A minibinder against a DUF1579 domain-containing protein

A tryptophan on one of the target's strands, followed directly by two prolines, is the landmark of this site. The target is a DUF1579 domain-containing protein from Jiangella, and the site combines aromatic and aliphatic side chains with loops rich in aspartate and arginine. The binder is a helical protein of 84 residues. All structures here are models, and every reported effect on binding comes from calculation rather than experiment.

Target sequence: MSDADFDFLFGRWDVRNRWPPDLDDDTSWVEFPTTCQAGPILGGLGNVDAFSFAGLPGYAPWEAATVRLYDPVADLWRIFWTTSRRPGDFDSPMEGRFEDGVGVFYGSEERDGRAARVRFVWTHTPGTARWEQSYQFDEEAPWKTDWIMDFRPAATKG

Starting binder sequence: SLADALEKLLAYLRENGGDPALIRAVERYLADGGDSDSLAEFQRFFREFRALMRESGEDDEELRRLLREVLFVFFFDYFSRRRR

Structure prediction before any mutation:
Amino acid sequence: MSDADFDFLFGRWDVRNRWPPDLDDDTSWVEFPTTCQAGPILGGLGNVDAFSFAGLPGYAPWEAATVRLYDPVADLWRIFWTTSRRPGDFDSPMEGRFEDGVGVFYGSEERDGRAARVRFVWTHTPGTARWEQSYQFDEEAPWKTDWIMDFRPAATKG
Amino acid sequence: SLADALEKLLAYLRENGGDPALIRAVERYLADGGDSDSLAEFQRFFREFRALMRESGEDDEELRRLLREVLFVFFFDYFSRRRR
Repeated sequence: MSDADFDFLFGRWDVRNRWPPDLDDDTSWVEFPTTCQAGPILGGLGNVDAFSFAGLPGYAPWEAATVRLYDPVADLWRIFWTTSRRPGDFDSPMEGRFEDGVGVFYGSEERDGRAARVRFVWTHTPGTARWEQSYQFDEEAPWKTDWIMDFRPAATKG
Repeated sequence: SLADALEKLLAYLRENGGDPALIRAVERYLADGGDSDSLAEFQRFFREFRALMRESGEDDEELRRLLREVLFVFFFDYFSRRRR
């Protein structure tokens, strides 16, 4: 684990987003496109991305920002998220690390009045990456995936 | 909004002779608030609606489009405004 763990993400991406409300029903998946541009800050001890939804008919554009900070003493990343629909604020950070090329991060949130544990999983190969968000209410329950992002290098203008 | 998307779905069903069970499911969800605060309530509605579609055989392109719009609007609001 090192401050270079997210170097695979630096650049510009077209992102395929998927949201599966029912794990057993492929026809319920919703897909939407976004773009992402990520780069280093703080001399490489952190990075930032700009995540952008350009809108659809009837739906205004919005943006999100992620700041990822590496703590070399704890050997740990902290990941902070915000959007243009939550001005002036950040989520509580997700915390985790990479092991064997897989990044796993944990945090918590409230869902339907109940505390839920949230997990991010980052995987990548040369030229592509995937991010998955999952949640569970009880430690013994299976993780339920509720958001997938697939990153491909941004298309070159023809 | 989610309410706007649900009203469009409801109007389509009413105008095209939709199965009364489908109409009632949308009406019930709207009456119970129909907002993006509760993932569990939305998932219950969506699962019920899809089951009713299968039982009634109602499954045309416009119905699918309207349902997909409802799904998109719910998650868009749920994930873009939610705090952790």

In the starting model, the binder's fourth helix lays Phe72, Phe75, Phe76 and Phe79 against a nonpolar surface that includes the target's Trp19, Phe32, Phe53, Trp62 and Trp147. The third helix reaches the target's Ser28 and Tyr135, and a tail of arginines meets its Asp89, Asp91 and Glu109. Every swap below is in the binder, and each trial is made on the running best and compared with it.

Trial 1 is F42W, in the third helix, where Phe42 has no lasting contact with the target. Predicted binding is essentially unchanged, and the starting design stays. The tryptophan forms a hydrogen bond to the backbone of the target's Pro21, but contacts with the target's Tyr135 and Ser28 disappear elsewhere. The gains and losses may simply cancel.

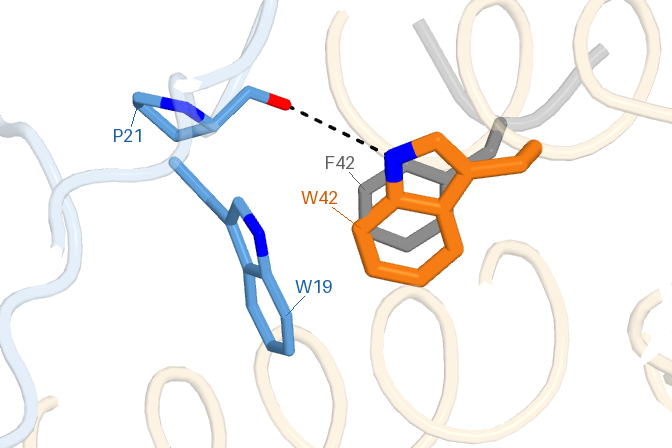
F42W beside the target's Trp19 and Pro21, with the old side chain in gray, the new one in orange and target residues in blue. Here and below, any dashes link polar atoms that lie close in one sampled model; the text follows the consensus of the predictions, so the two can differ.

Trial 2, F75L, replaces a ring in the fourth helix that rests against the target's Trp19 and Pro21. The variant performs about as well in silico and is not kept. Leucine still reaches Trp19 but lets go of Pro21, which suggests that a smaller nonpolar side chain can do most of the work here.

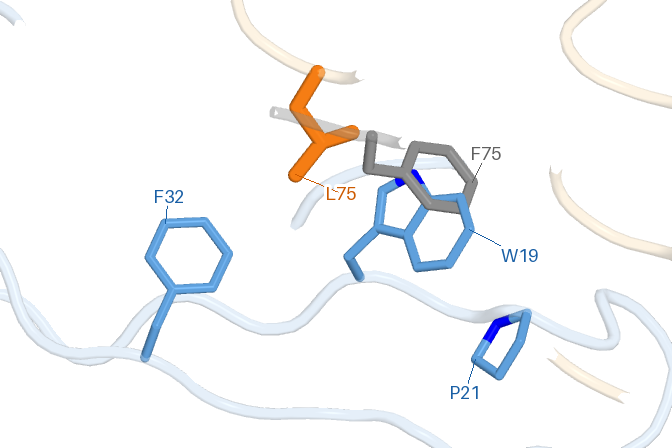
F75L with the target's Trp19, Pro21 and Phe32.

Trial 3 pairs S38V with R81Y. The binder's Ser38, in the loop before the third helix, hydrogen-bonds to the target's Asp112, while Arg81, at the end of the fourth, lies against the like-charged Arg85 of the target. The pair is predicted to impair binding severely and is dropped. No reliable bound arrangement emerges, so new contacts cannot be read. Valine lacks the hydroxyl that serves Asp112, a plausible cost, but the two swaps cannot be separated.

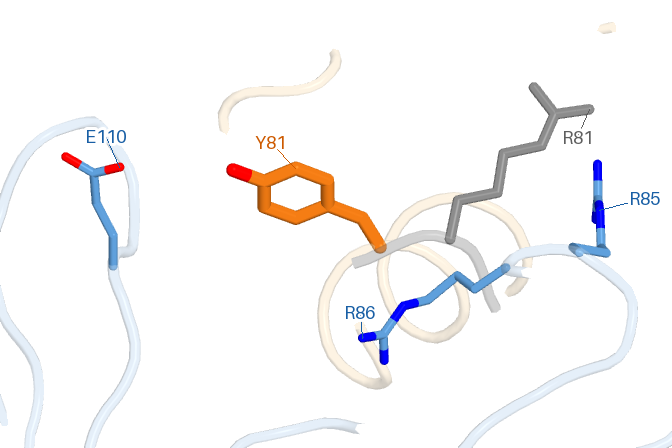
R81Y, with the variant laid onto the earlier design's pose, near the target's Arg85, Arg86 and Glu110.

Trial 4 is R50S. In the third helix, Arg50 forms a salt bridge with the target's Asp25 and a hydrogen bond to its Thr27. The swap makes little difference to predicted binding, and the running best stands. Serine makes neither contact, so these interactions appear dispensable, perhaps because water competes well for polar groups at the rim of an interface.

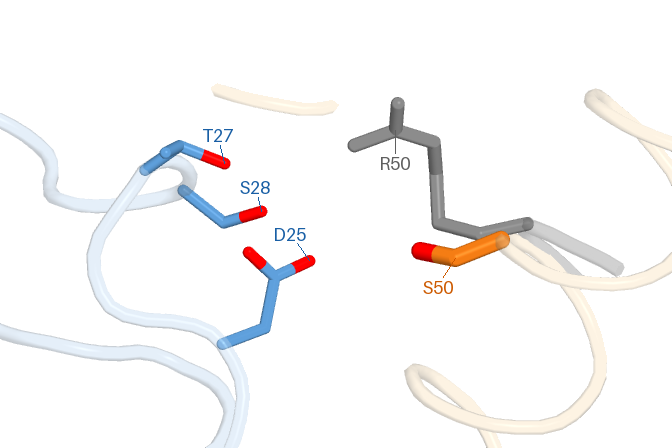
R50S with the target's Asp25, Thr27 and Ser28.

Trial 5 combines F75D and R81M, removing the ring against the target's Trp19 and Pro21 and the positive charge beside its Arg85. This variant underperforms badly in silico and is discarded. The model cannot place it on the target with confidence. A carboxylate would be costly to bury against tryptophan and proline, although the methionine may also contribute.

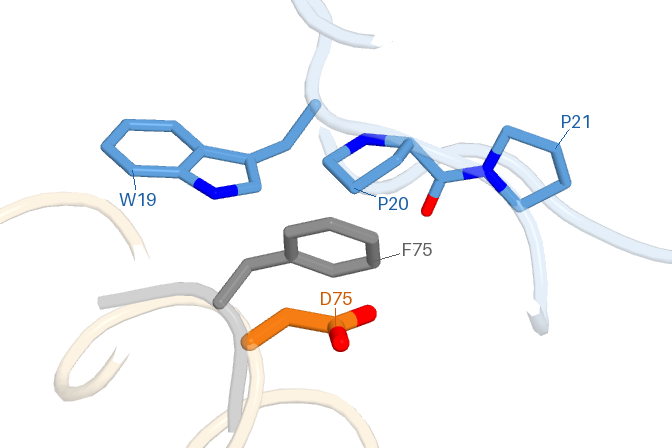
F75D with the target's Trp19, Pro20 and Pro21.

Trial 6 brings F75I and Y78M, both in the fourth helix. Phe75 touches the target's Trp19 and Pro21, whereas Tyr78 only grazes its Arg111. The predicted complex is about as stable as before, so neither swap is carried forward. The binder shifts, with isoleucine against the target's Trp19 and Phe32 and methionine making no persistent contact. As with leucine, position 75 seems to tolerate an aliphatic side chain.

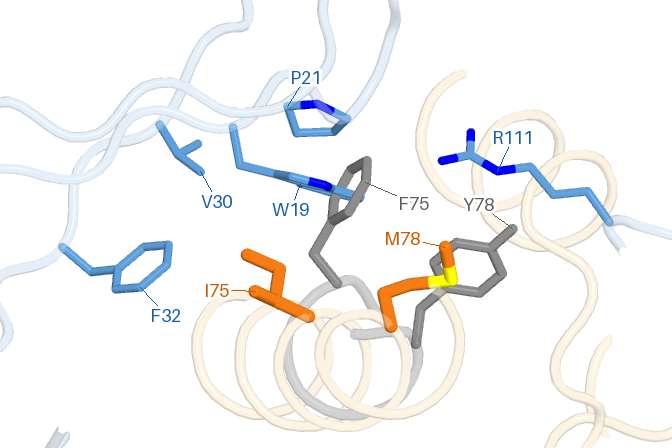
F75I and Y78M with the target's Trp19, Pro21, Val30, Phe32 and Arg111.

Trial 7 is L71T, at a fourth-helix leucine that touches the target's Ser28 and Val30. The swap is predicted to improve binding greatly, and the variant becomes the running best. Threonine keeps Val30 and reaches the target's Pro21. The binder's Phe42 and Phe46 also settle against Pro21, and its Arg68 meets Val30. A shorter side chain probably lets both helices fit more closely around the proline loop.

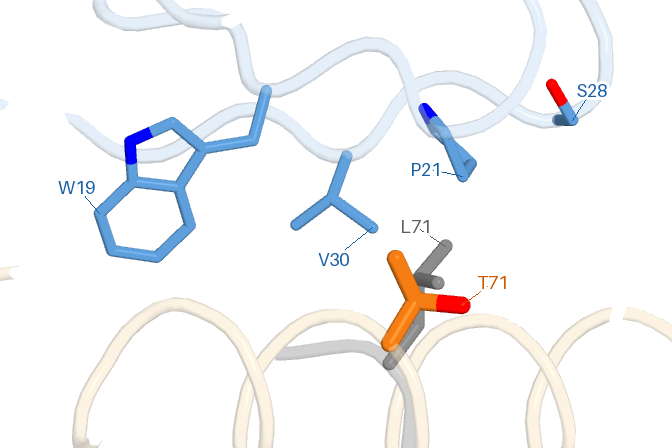
L71T with the target's Trp19, Pro21, Ser28 and Val30.

Trial 8, F75Y, adds a hydroxyl to the ring that sits against the target's Trp19 and Pro21. It is predicted to destabilize the complex sharply and is rejected. Tyrosine keeps both contacts, touches the target's Pro20 and hydrogen-bonds to its backbone, while the binder's Arg82 loses its salt bridge to the target's Glu109. The local contacts do not explain so large a drop. Possibly the hydroxyl is costly to bury or displaces the helix, and a new hydrogen bond is evidently no guarantee of a better prediction.

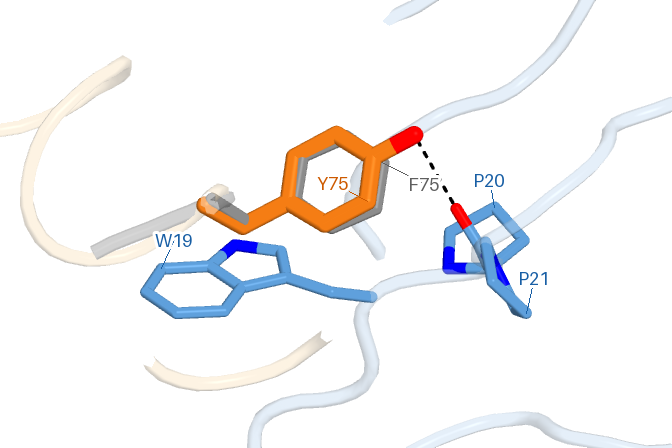
F75Y with the target's Trp19, Pro20 and Pro21.

Trial 9 joins R50Y and F76D. Arg50 engages the target's Asp25 and Thr27, and Phe76, in the fourth helix, now lies among its Trp19, Phe53, Trp62 and Arg85. The variant underperforms by a wide margin in silico and is set aside. The binder shifts, and Tyr50 finds no stable partner. Asp76 still touches Trp19 and gains a hydrogen bond to Trp62 and a salt bridge to Arg85, but loses Phe53. Since serine is tolerated at position 50, the likelier cause is a charge replacing a ring in an aromatic pocket, though this trial does not isolate it.

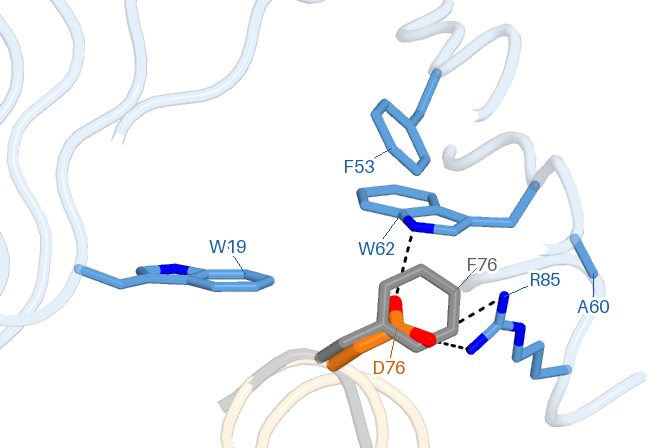
F76D with the target's Trp19, Phe53, Ala60, Trp62 and Arg85.

Trial 10 makes R68E and V73I in the fourth helix, where Arg68 leans on the target's Val30 and Val73 on its Tyr59. The pair outperforms the running best in silico, and both swaps are carried forward. Glu68 only brushes Val30, and Ile73 has no consistent contact in this model. The gains appear in the third helix, where Gln43 hydrogen-bonds to the backbone of the target's Pro20 and touches Pro21, and Arg47 meets the target's Asp22. Backbone hydrogen bonds to the target's Asp112 are lost. The benefit may come from reseating the binder, and neither swap can be credited alone.

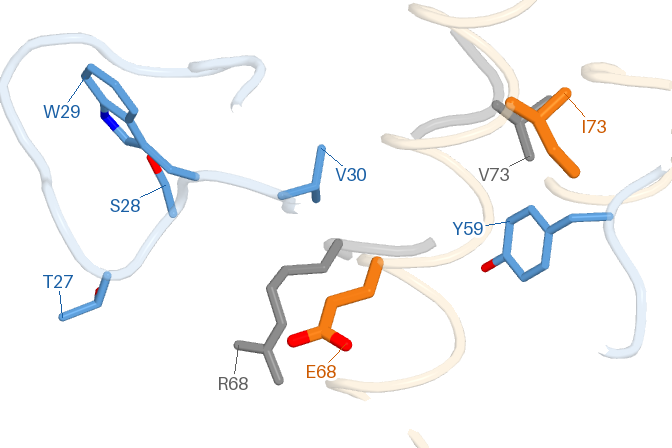
R68E and V73I with the target's Thr27, Ser28, Trp29, Val30 and Tyr59.

Trial 11 is T71M, lengthening the side chain that touches the target's Pro21 and Val30. Methionine is predicted to impair binding heavily, so threonine stays. Both contacts survive, but the binder's Gln43 loses its hold on the target's Pro20 and Pro21. Together with the leucine comparison, this suggests that a longer side chain at position 71 props the binder away from the proline loop.

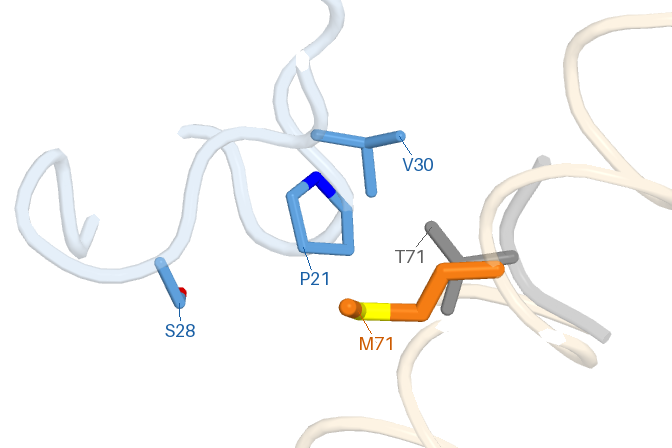
T71M with the target's Pro21, Ser28 and Val30.

Trial 12 combines F46Y and F72I. Phe46, in the third helix, covers the target's Pro21, Asp22 and Ser28, while Phe72, in the fourth, contacts its Trp19, Phe32, Phe53 and Tyr59. Together the swaps are predicted to stabilize the complex, giving a new running best. Tyr46 keeps the same partners. Ile72 sits against the target's Val30, Phe32 and Leu56, and the binder's Phe76 moves from Trp19 to Phe32, while Arg50 loses its polar contacts. Isoleucine may fit the aliphatic patch better, and a hydroxyl may suit the polar edge near position 46, but their shares are unknown.

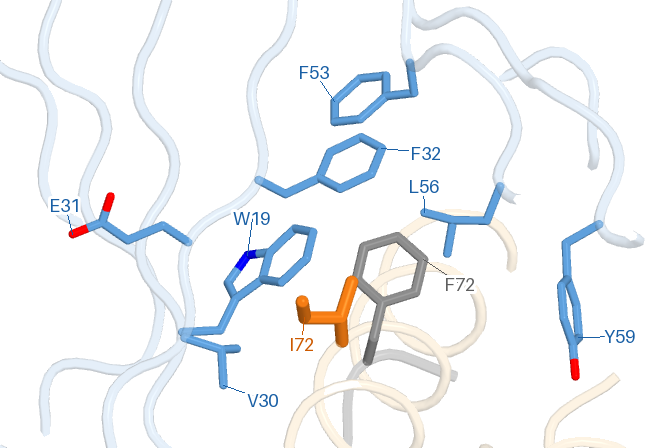
F72I with the target's Trp19, Val30, Glu31, Phe32, Phe53, Leu56 and Tyr59.

Trial 13, S38D, changes the loop serine that hydrogen-bonds to the target's Asp112. The variant underperforms in silico and is not adopted. Aspartate puts a negative charge next to Asp112, and the neighboring Leu39 of the binder loses the target's Tyr135. Repulsion in place of a hydrogen bond is the likely reason.

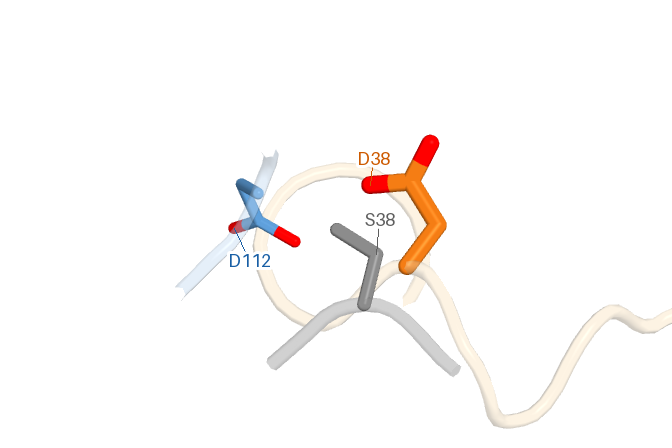
S38D with the target's Asp112.

Trial 14 pairs E68D with R81A. Glu68 is in marginal contact with the target's Val30, and Arg81 is close to its Arg85. The swaps are predicted to impair binding and are dropped. Asp68 rests on Val30 and Ala81 skims the target's Arg86, while the binder's Ile72 loses the target's Phe32 and its Ser80 loses a hydrogen bond to Arg85. Any relief of charge repulsion seems outweighed by poorer seating of the helix, for which either swap could be responsible.

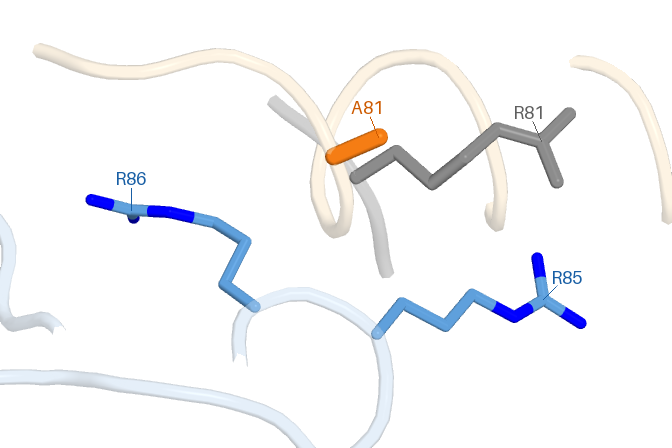
R81A with the target's Arg85 and Arg86.

Trial 15 introduces R47E and T71E. Arg47 forms salt bridges with the target's Asp22 and Asp24, and Thr71 touches its Pro21 and Val30. A large destabilization of the complex is predicted, and the running best stands. Glu47 makes no lasting contact, Glu71 keeps only Val30, and the binder's Gln43 leaves the proline loop. Both swaps are plausible causes, since one reverses a charge facing aspartates and the other puts a long, charged side chain where a short one is favored.

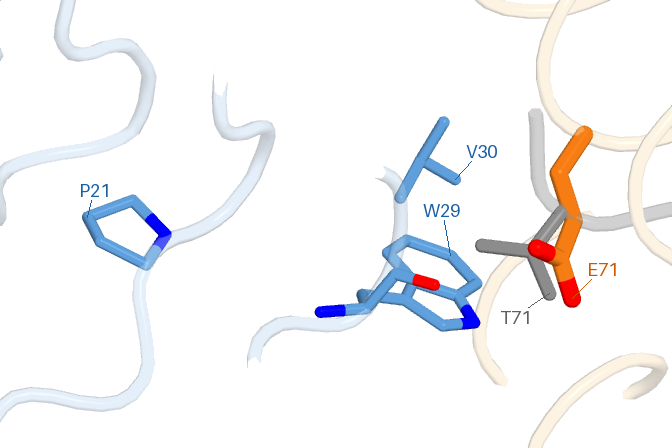
T71E with the target's Pro21, Trp29 and Val30.

Trial 16 is D37H with Y78D. Asp37, in the loop before the third helix, only just reaches the target's Asp112, and Tyr78 is similarly peripheral to its Arg111. The variant strongly underperforms in silico and is discarded. Neither new residue holds a contact, and the binder's Gln43 and Leu39 lose the proline loop and the target's Tyr135, respectively. Such faint original contacts explain little. Aspartate may weaken the fourth helix, or either swap may disturb the binder's own fold.

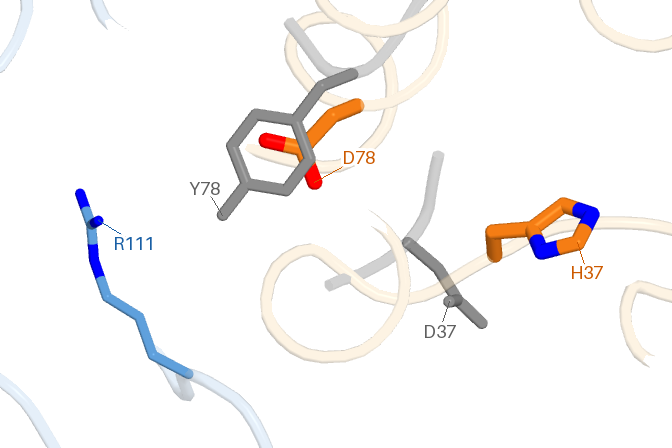
D37H and Y78D with the target's Arg111.

Trial 17 makes L39I and S80L. Leu39, at the start of the third helix, touches the target's Tyr135. Ser80, late in the fourth, lies against the target's Trp62, hydrogen-bonds to its Arg85 and bonds through the backbone to its Thr83. The pair is predicted to impair binding and is not kept. Ile39 trades Tyr135 for the target's Trp19 and a backbone hydrogen bond to Asp112. Leu80 touches the target's Trp62, Trp81 and Thr83, retaining the backbone bond but losing Arg85, and the binder's Gln43 loses its bond to the target's Pro20. The added nonpolar contact apparently fails to repay these losses, though the swaps are not separated.

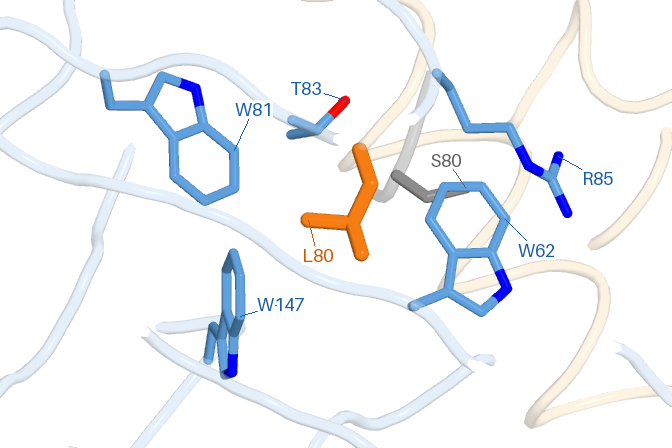
S80L with the target's Trp62, Trp81, Thr83, Arg85 and Trp147.

The overall best is the design from trial 12, carrying F46Y, R68E, L71T, F72I and V73I. It far outperforms the starting design in silico, and its interface is modelled with confidence.

Final binder sequence: SLADALEKLLAYLRENGGDPALIRAVERYLADGGDSDSLAEFQRFYREFRALMRESGEDDEELRRLLEEVTIIFFFDYFSRRRR

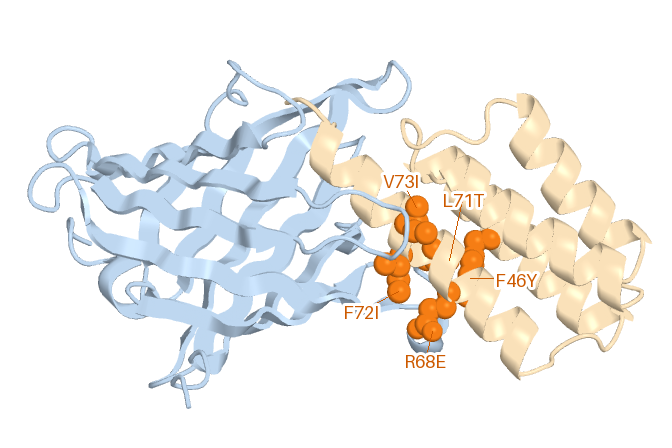
The whole final complex, with the target in pale blue, the binder in pale orange and the side chains that differ from the start as orange spheres.

The predictions favor a binder whose fourth helix presents a closely fitted nonpolar face. In the final model, Ile72 and Ile73 cover the patch formed by the target's Val30, Phe32, Leu56 and Tyr59. Phe76 meets the target's Phe32, Phe53 and Trp62, and Phe79, never varied, meets its Trp19 and Trp147. Position 75 is best kept nonpolar, with phenylalanine retained and leucine or isoleucine tolerated in the starting design. The clearest single preference is for a short side chain, threonine, at position 71, between the target's Pro21 and Val30.

Around that core, the favored design holds the proline loop with Gln43 and Tyr46 and offers Arg47 to the target's Asp22 and Asp24. Small hydroxyl-bearing side chains at positions 38 and 80 serve the target's Asp112 and Arg85. Asp77 also pairs with that arginine, and the binder's Arg82, Arg83 and Arg84 pair with the target's Glu109, Asp89 and Asp91, although these positions go untested. Arg50 appears expendable.

The predictions argue against long side chains at position 71, tyrosine at 75 and a negative charge at 38. Less certainly, because the evidence comes from paired swaps, they also disfavor acidic residues at 47, 75, 76 and 78, and give no support to replacing Arg81 merely because it sits near a like charge.